# Nanobody variants against an iron-sulfur cluster assembly accessory protein

The target is the iron-sulfur cluster assembly accessory protein from a Thermoplasmata archaeon.

Target sequence: MVTIEVTPSAREQVLKIMEKQGKPDSALRLYVQGGGCSGLSYGMSFDKLETGDEVAYREDGLTVVVDHASAPLLEGLKVDFLMGLEESGFKIYNPNAKETCSCGKSFSA

Starting nanobody sequence: QLQLVESGGGLVQAGGSMRLSCAASRNLDVYVVGWHRQAPGKQRELVAKIALDITAYADSVKGRFTISRDNTKNTVYLQMNSLKVEDTAVYYCAAREWLRSEEYWGQGTQVTVSS

Predicted starting complex, target first:
């Protein structure tokens, strides 16, 4: 079972966008795919829970799921949301990454 | 695949106002969208950015510029008030999906502030 952290600021922003997209009861799906400057990249989507999904986080109206294949690479992940001139958007802290791109959006394992 | 088109630039007197538009080819809800500018002979600099309803501004434009969005038109705006000659630059719209590193850029729109 994979467990992730989601900061209050990140949770708030995810819930706002799901509401604006007409999907307030959806889950946030996090996944890993090939690509990016360091070989692997993160992705997210809003969709309903499916059989076989691992629930990685559930608190205060936000459910985050991962597929089984991505779960080992996402264990212990922390998701934060930052808005500043130098850092903006969602920030991922991944303990499984050997290297992270300077942008923080891709990694190698 | 995301296309961005800026408009609204032109010539304006110092102290005047102007609104730039950045029209996107698709919904921007999951993007961080920013306005950047590049004056002649200078490096491009971030001016303002927006993600959902949260904004951030460079110190040089705080209180004078406002970034906003209209989700029904897939458009992000930069309202520029109390314009100064040093605001003269090519203004670019850029967007990056929240968790991805790829940035998409428009071709830019010229803003010229005359004294």
């Amino acid at each position: 079972m994979v467990t992730i952290e989601v900061t209050p600021s990140a949770r708030e922003q995810v819930l706002k966008i799901m509401e604006k997209q007409g999907k307030p009861d959806s889950a946030l799906r996090l996944y890993v795919q090939g690509g990016g400057c360091s070989g692997l990249s993160y992705g997210m989507s809003f969709d309903k829970l499916e059989t076989g999904d691992e629930v990685a986080y559930r608190e205060d109206g936000l459910t985050v799921v991962v597929d089984h294949a991505s779960a080992p690479l996402l264990e212990g992940l922390k998701v934060d949301f930052l808005m500043g001139l130098e850092e903006s958007g969602f920030k991922i802290y991944n303990p499984n990454a050997k290297e992270t791109c300077s942008c923080g959006k891709s990694f190698s394992a | 695949q995301l296309q961005l088109v800026e408009s609204g630039g032109g010539l304006v007197q110092a102290g005047g106002s102007m609104r730039l538009s950045c029209a996107a080819s698709r919904n921007l809800d999951v993007y961080v969208v920013g306005w950047h500018r590049q004056a002649p002979g200078k490096q491009r600099e971030l001016v303002a950015k927006i993600a959902l309803d949260i904004t951030a501004y460079a110190d040089s434009v705080k209180g004078r510029f406002t970034i906003s969005r209209d989700n029904t038109k897939n458009t992000v705006y930069l309202q520029m008030n109390s314009l100064k000659v040093e605001d003269t630059a090519v203004y670019y719209c850029a967007a990056r999906e929240w968790l991805r590193s790829e940035e998409y850029w428009g071709q830019g729109t010229q803003v010229t502030v005359s004294s």

All structures and binding effects here are computed predictions, not measurements.

## Round 1

What does W98→F, in the binder's CDR3, do to binding?

Prediction: W98→F is predicted to be advantageous. The tryptophan lies against target I17, M44, F46 and F90. Phenylalanine keeps I17 and F90 and exchanges the other two for target F81 and G89, while binder D29 loses contact with I17. The smaller ring may fit this hydrophobic patch more comfortably. F98 enters the parent sequence, the best design so far and the basis for the next comparison.

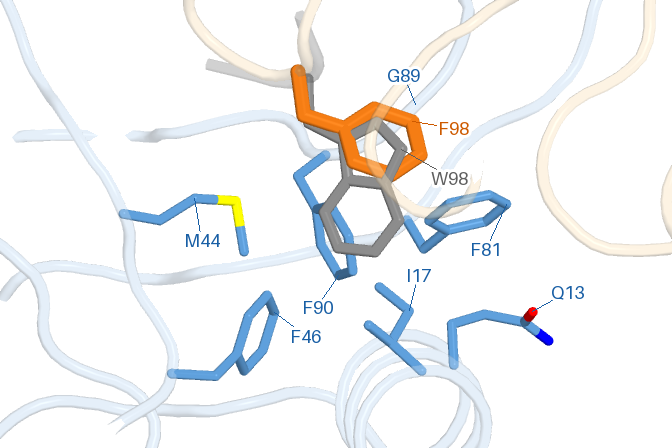
W98→F, with the old side chain in gray, the new one in orange, and target residues including I17, M44, F81 and F90 in blue. Throughout, dashed lines are the polar contacts of just the one model drawn; the text counts only contacts that most of the models share.

## Round 2

How does the neighboring CDR3 edit L99→W fare?

Prediction: L99→W brings a predicted loss. Leucine touches target M44, F90 and I92, but tryptophan misses I92. Binder F98 gains a backbone hydrogen bond to target K105 and loses contact with target G89. A broad, rigid ring probably follows this surface less well than a branched chain, and L99 stays.

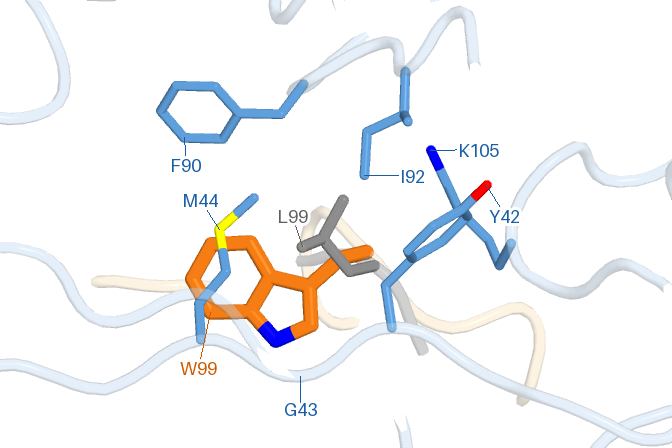
L99→W beside target M44, F90, I92 and K105.

## Round 3

What follows from D53→A in CDR2?

Prediction: D53→A is predicted to be severely damaging. The aspartate forms a salt bridge with target K20, and with alanine the binder can no longer be placed reliably on the target. Removal of the charge pair is the likely cause, although there are no dependable new contacts to inspect. The parent sequence keeps D53.

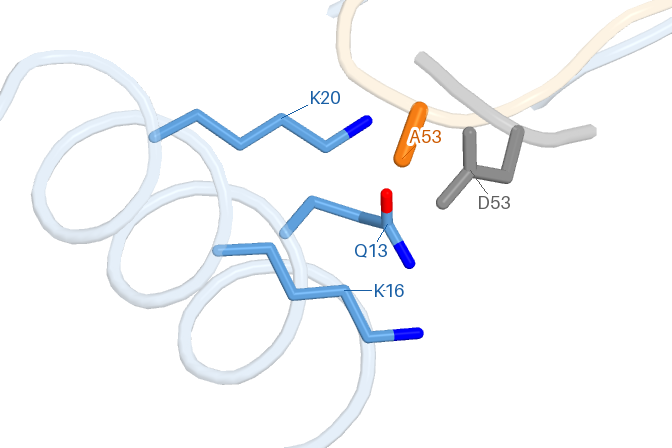
D53→A with target Q13, K16 and K20.

## Round 4

What about D53→L at the same position?

Prediction: D53→L also gives a large predicted loss and is dropped. Leucine is close to aspartate in size and branching but cannot form the salt bridge to target K20, and the modelled complex is again uncertain. Together with alanine, this suggests that the position needs the carboxylate more than the bulk.

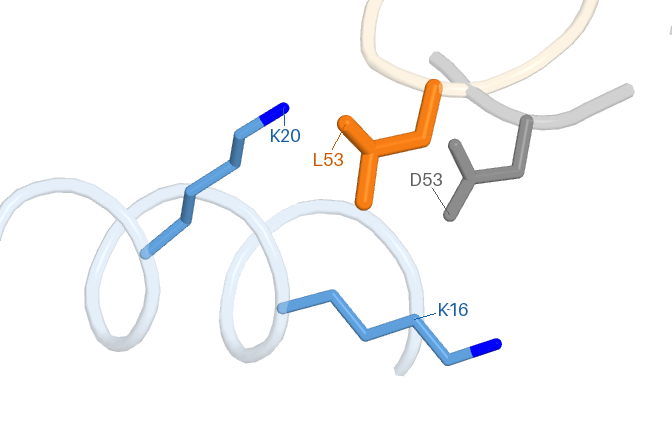
D53→L near target K16 and K20.

## Round 5

How does the binder respond to R100→T in CDR3?

Prediction: A large loss is predicted for R100→T. Arginine only grazes target Q33, Y42 and K105, yet the threonine variant has no trustworthy binding arrangement. Such light contacts do not explain the size of the effect. R100 is retained.

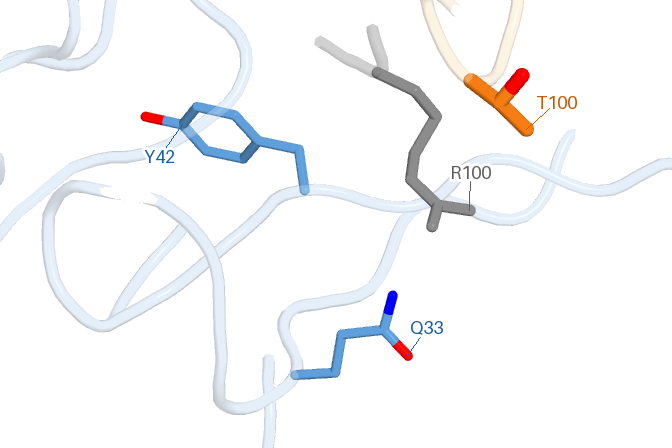
R100→T alongside target Q33 and Y42.

## Round 6

What is the effect of A58→V in CDR2?

Prediction: A58→V yields a predicted gain. Alanine scarcely reaches target L85, whereas valine rests against it. Its two extra methyl groups plausibly help bury this loop leucine, which binder L46 and K49 also contact. V58 joins F98 in the parent sequence.

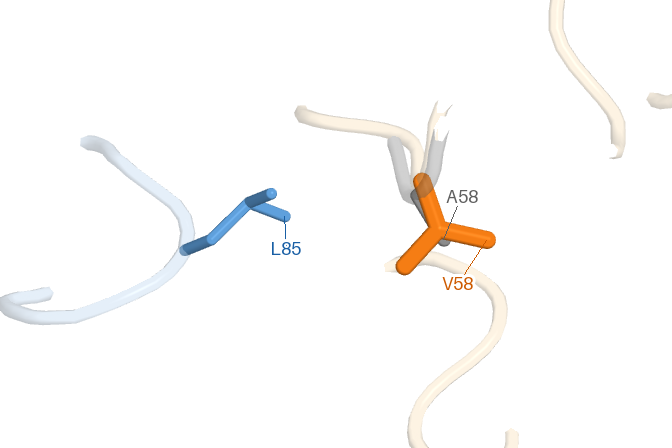
A58→V next to target L85.

## Round 7

Does the CDR2 edit I50→L change anything?

Prediction: I50→L is predicted to be damaging. Both isomers make only glancing contact with target M83, and binder L52 even gains a contact with target F81. The contacts leave the loss unexplained, though isoleucine's branching near the backbone may support the local fold. I50 stays.

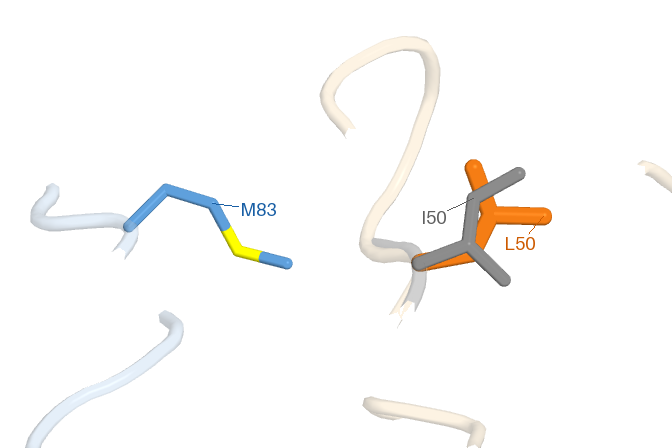
I50→L with target M83.

## Round 8

What happens with L99→F in CDR3?

Prediction: L99→F produces a large predicted loss. In the current parent sequence, leucine meets target G43, M44, F90 and I92. Phenylalanine keeps all but G43, and binder R100 loses a hydrogen bond to the backbone of target Y42. As with tryptophan, a flat ring seems ill suited here despite being hydrophobic, and this one may also disturb its neighbor. The edit is not kept.

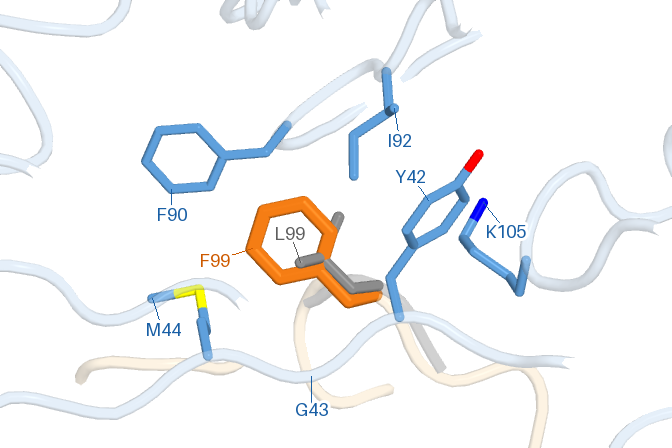
L99→F among target Y42, G43, M44, F90 and I92.

## Round 9

How does D29→N in CDR1 compare with the parent sequence?

Prediction: D29→N comes out as a predicted loss. Aspartate sits against target K20, while the neutral asparagine contacts Q21 on the same helix instead. The shift away from the lysine may matter, but this edit alone cannot show that charge is responsible. D29 remains.

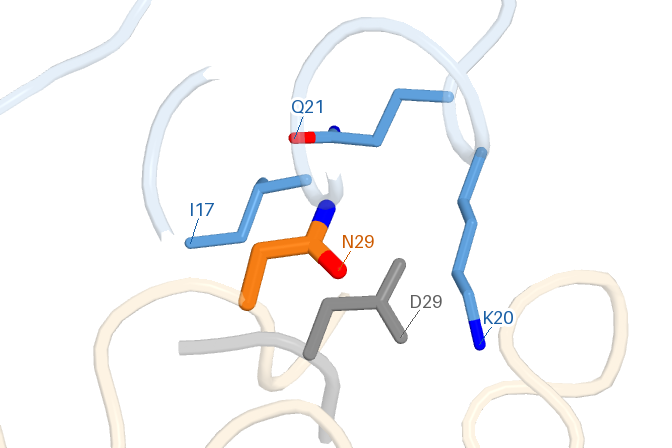
D29→N near target I17, K20 and Q21.

## Round 10

What does L99→R do in CDR3?

Prediction: L99→R is predicted to be highly damaging. Leucine's contacts with target G43, M44, F90 and I92 give way to a complex too uncertain to interpret. Burying a charge among these nonpolar residues would probably be costly, and the parent sequence keeps its leucine.

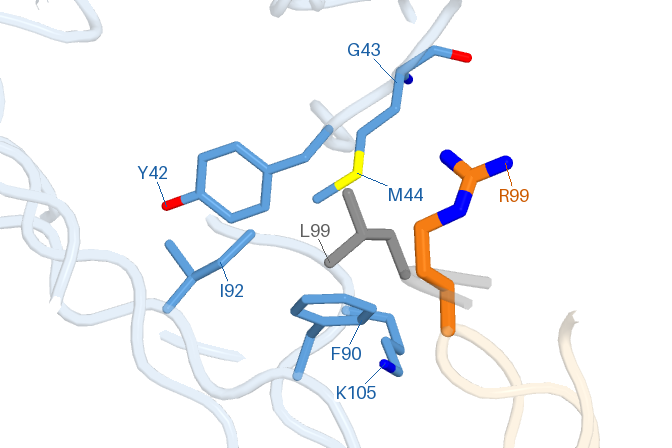
L99→R with target G43, M44, F90 and I92.

## Round 11

What comes of Y57→W in CDR2?

Prediction: Y57→W is predicted to be tolerated, with essentially no change. Either ring merely brushes target L85, so the larger one apparently finds nothing more to bury. The parent sequence continues with Y57.

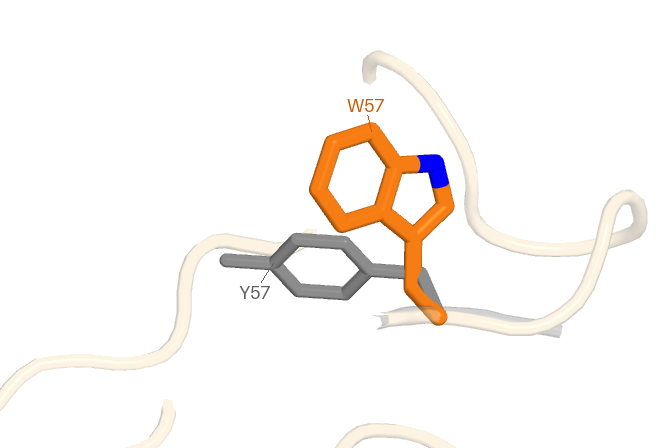
Y57→W, with no target residue close enough to be drawn.

## Round 12

How is binding affected by V32→T in CDR1?

Prediction: V32→T carries a large predicted loss. Valine presses against target S88, while threonine only skims S88 and G89. Binder R96 loses its hydrogen bond to the S88 backbone, and binder F98 and L99 lose target F81 and G43, respectively, although binder L52 gains F81. The two side chains are similar in shape, so replacing a methyl with a hydroxyl may be what unsettles the packing around this target loop. V32 is kept.

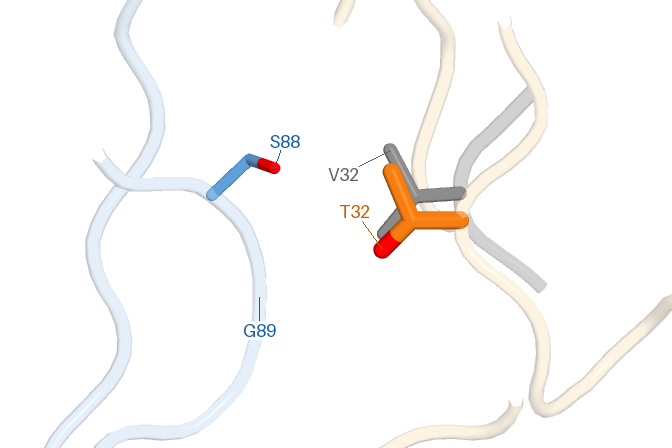
V32→T beside target S88 and G89.

## Round 13

What is the result of L52→V in CDR2?

Prediction: A gain is predicted for L52→V. Leucine contacts Q13 and I17 on the target helix, and valine keeps both while adding target K16 and F81. Binder D29, V30 and I54 pick up target Q21, F46 and Q13, respectively, while binder A56 loses target G84. The shorter side chain may let CDR1 and CDR2 settle closer to the target. V52 is carried forward with F98 and V58.

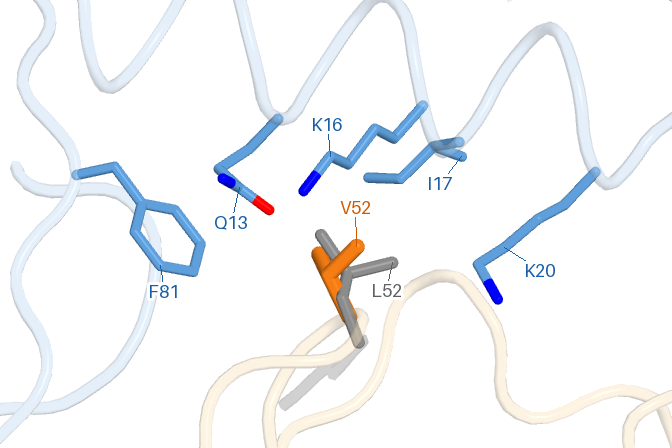
L52→V with target Q13, K16, I17 and F81.

## Round 14

How does D29→W in CDR1 turn out?

Prediction: D29→W is predicted to be tolerated, leaving binding about level. Tryptophan touches target K20 and Q21, as aspartate now does, so contact with K20 may matter more here than charge. Binder I54 loses target Q13, and binder D53 loses its salt bridge to K20. The contacts do not explain why that bridge can be spared here, and D53 may have a further role, such as shaping CDR2. The parent sequence is unchanged.

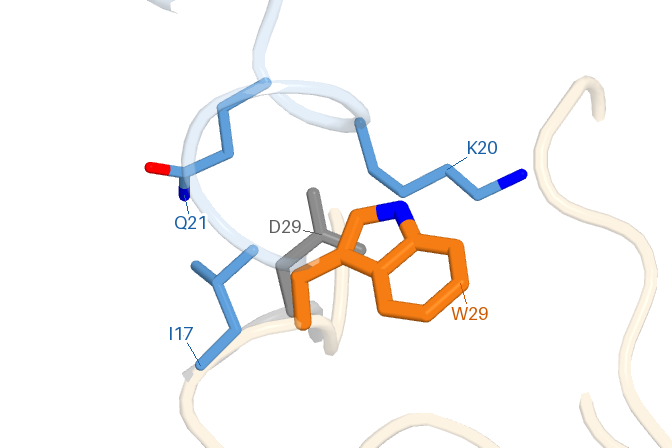
D29→W alongside target I17, K20 and Q21.

## Round 15

What does R100→Y in CDR3 mean for binding?

Prediction: R100→Y is predicted to be damaging. Arginine lightly touches target Q33, Y42 and K105, and tyrosine makes similarly faint contacts with target Y31, Q33, G43 and K105. Binder S101 loses its contact with K105, which may reflect a shift in this stretch of CDR3. The edit is set aside.

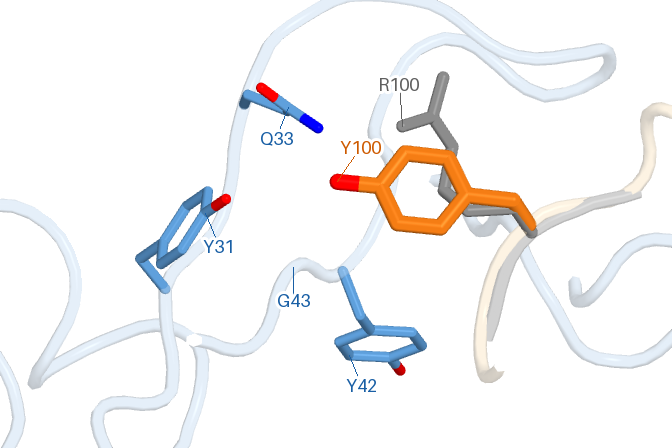
R100→Y near target Y31, Q33, Y42 and G43.

## Round 16

Does Y57→I in CDR2 make a difference?

Prediction: Y57→I is predicted to be neutral. Isoleucine, like tyrosine, hardly reaches target L85, though binder A56 regains its contact with target G84. With both a larger ring and a branched chain tolerated, this position appears peripheral. Y57 stays in the parent sequence.

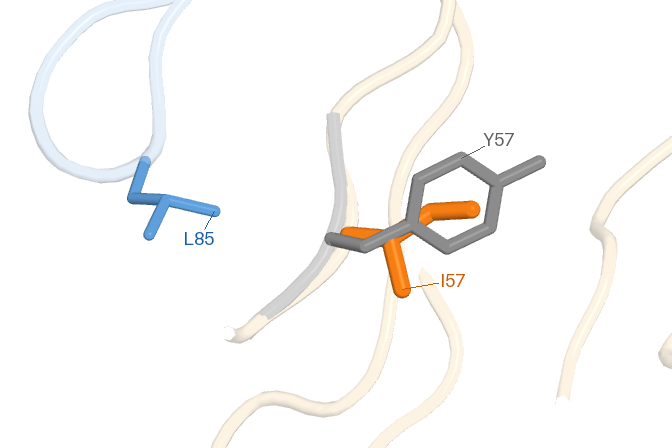
Y57→I with target L85.

## Round 17

How does the design fare with R100→W in CDR3?

Prediction: R100→W leads to a large predicted loss and is not adopted. Tryptophan replaces arginine's light contacts with firmer packing against target K105. Binder S101 gains target C103, and binder R96 is no longer near the like charge of K105. However, binder V30 and F98 lose target F46 and F81, respectively. All three replacements for R100 fare worse, suggesting that arginine helps seat CDR3 in a way its direct contacts understate.

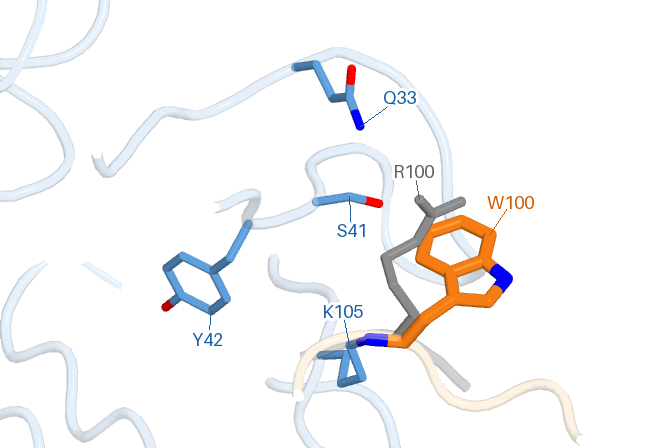
R100→W beside target Q33, S41, Y42 and K105.

## Round 18

What follows from K49→Y in CDR2?

Prediction: K49→Y is predicted to be strongly damaging. Lysine lies along target M83, L85 and S88, hydrogen bonding to S88 and to the backbone of G84 and L85. Tyrosine contacts M83, G84 and S88 but keeps only the hydrogen bond to G84. Binder L46 and V58 both lose target L85, and binder V30 loses target F46. A ring with one hydroxyl probably cannot hold this loop as a flexible chain ending in an ammonium group does. K49 is retained.

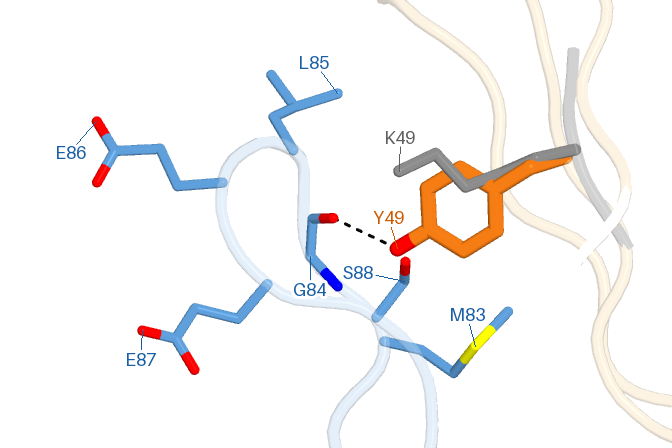
K49→Y with target M83, G84, L85 and S88.

## The best design

The highest-ranked variant carries L52→V + A58→V + W98→F, a large predicted gain over the starting nanobody.

Final sequence: QLQLVESGGGLVQAGGSMRLSCAASRNLDVYVVGWHRQAPGKQRELVAKIAVDITAYVDSVKGRFTISRDNTKNTVYLQMNSLKVEDTAVYYCAAREFLRSEEYWGQGTQVTVSS

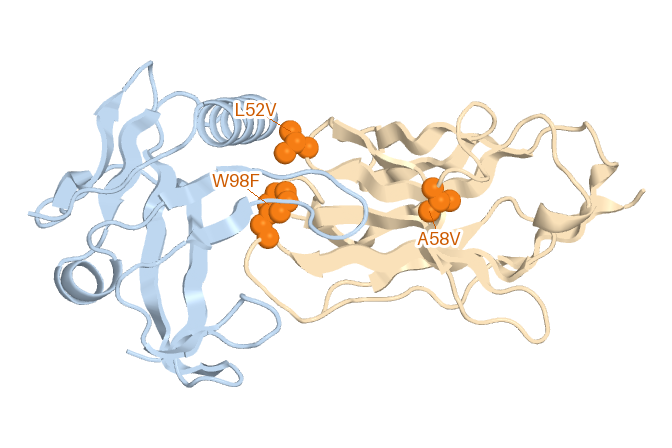
The final complex, with the target in pale blue, the binder in pale orange and the side chains of L52→V + A58→V + W98→F as orange spheres.

## What this target wants from a binder

The predictions favor well-fitted hydrophobic side chains over sheer bulk. In CDR3, binder F98 and L99 cover the target patch around M44, F81, F90 and I92. Phenylalanine is preferred to tryptophan at position 98, and leucine to phenylalanine, tryptophan or arginine at 99. Against the target helix, they favor a compact valine at binder position 52 and an aspartate at 53, within reach of target K20.

At the target loop from M83 to S88, the favored binder has K49 for its several hydrogen bonds, nonpolar V32 against target S88, and V58 alongside L46 to cover target L85. Binder I50 and R100 are best kept even though their direct contacts are light. Position 57 has room for variation, while position 29 accepts tryptophan but does less well with asparagine.

The largest predicted losses mark what to avoid in the binder: threonine at 32, tyrosine at 49, a nonpolar replacement for D53, phenylalanine or arginine at 99, and threonine or tryptophan at 100.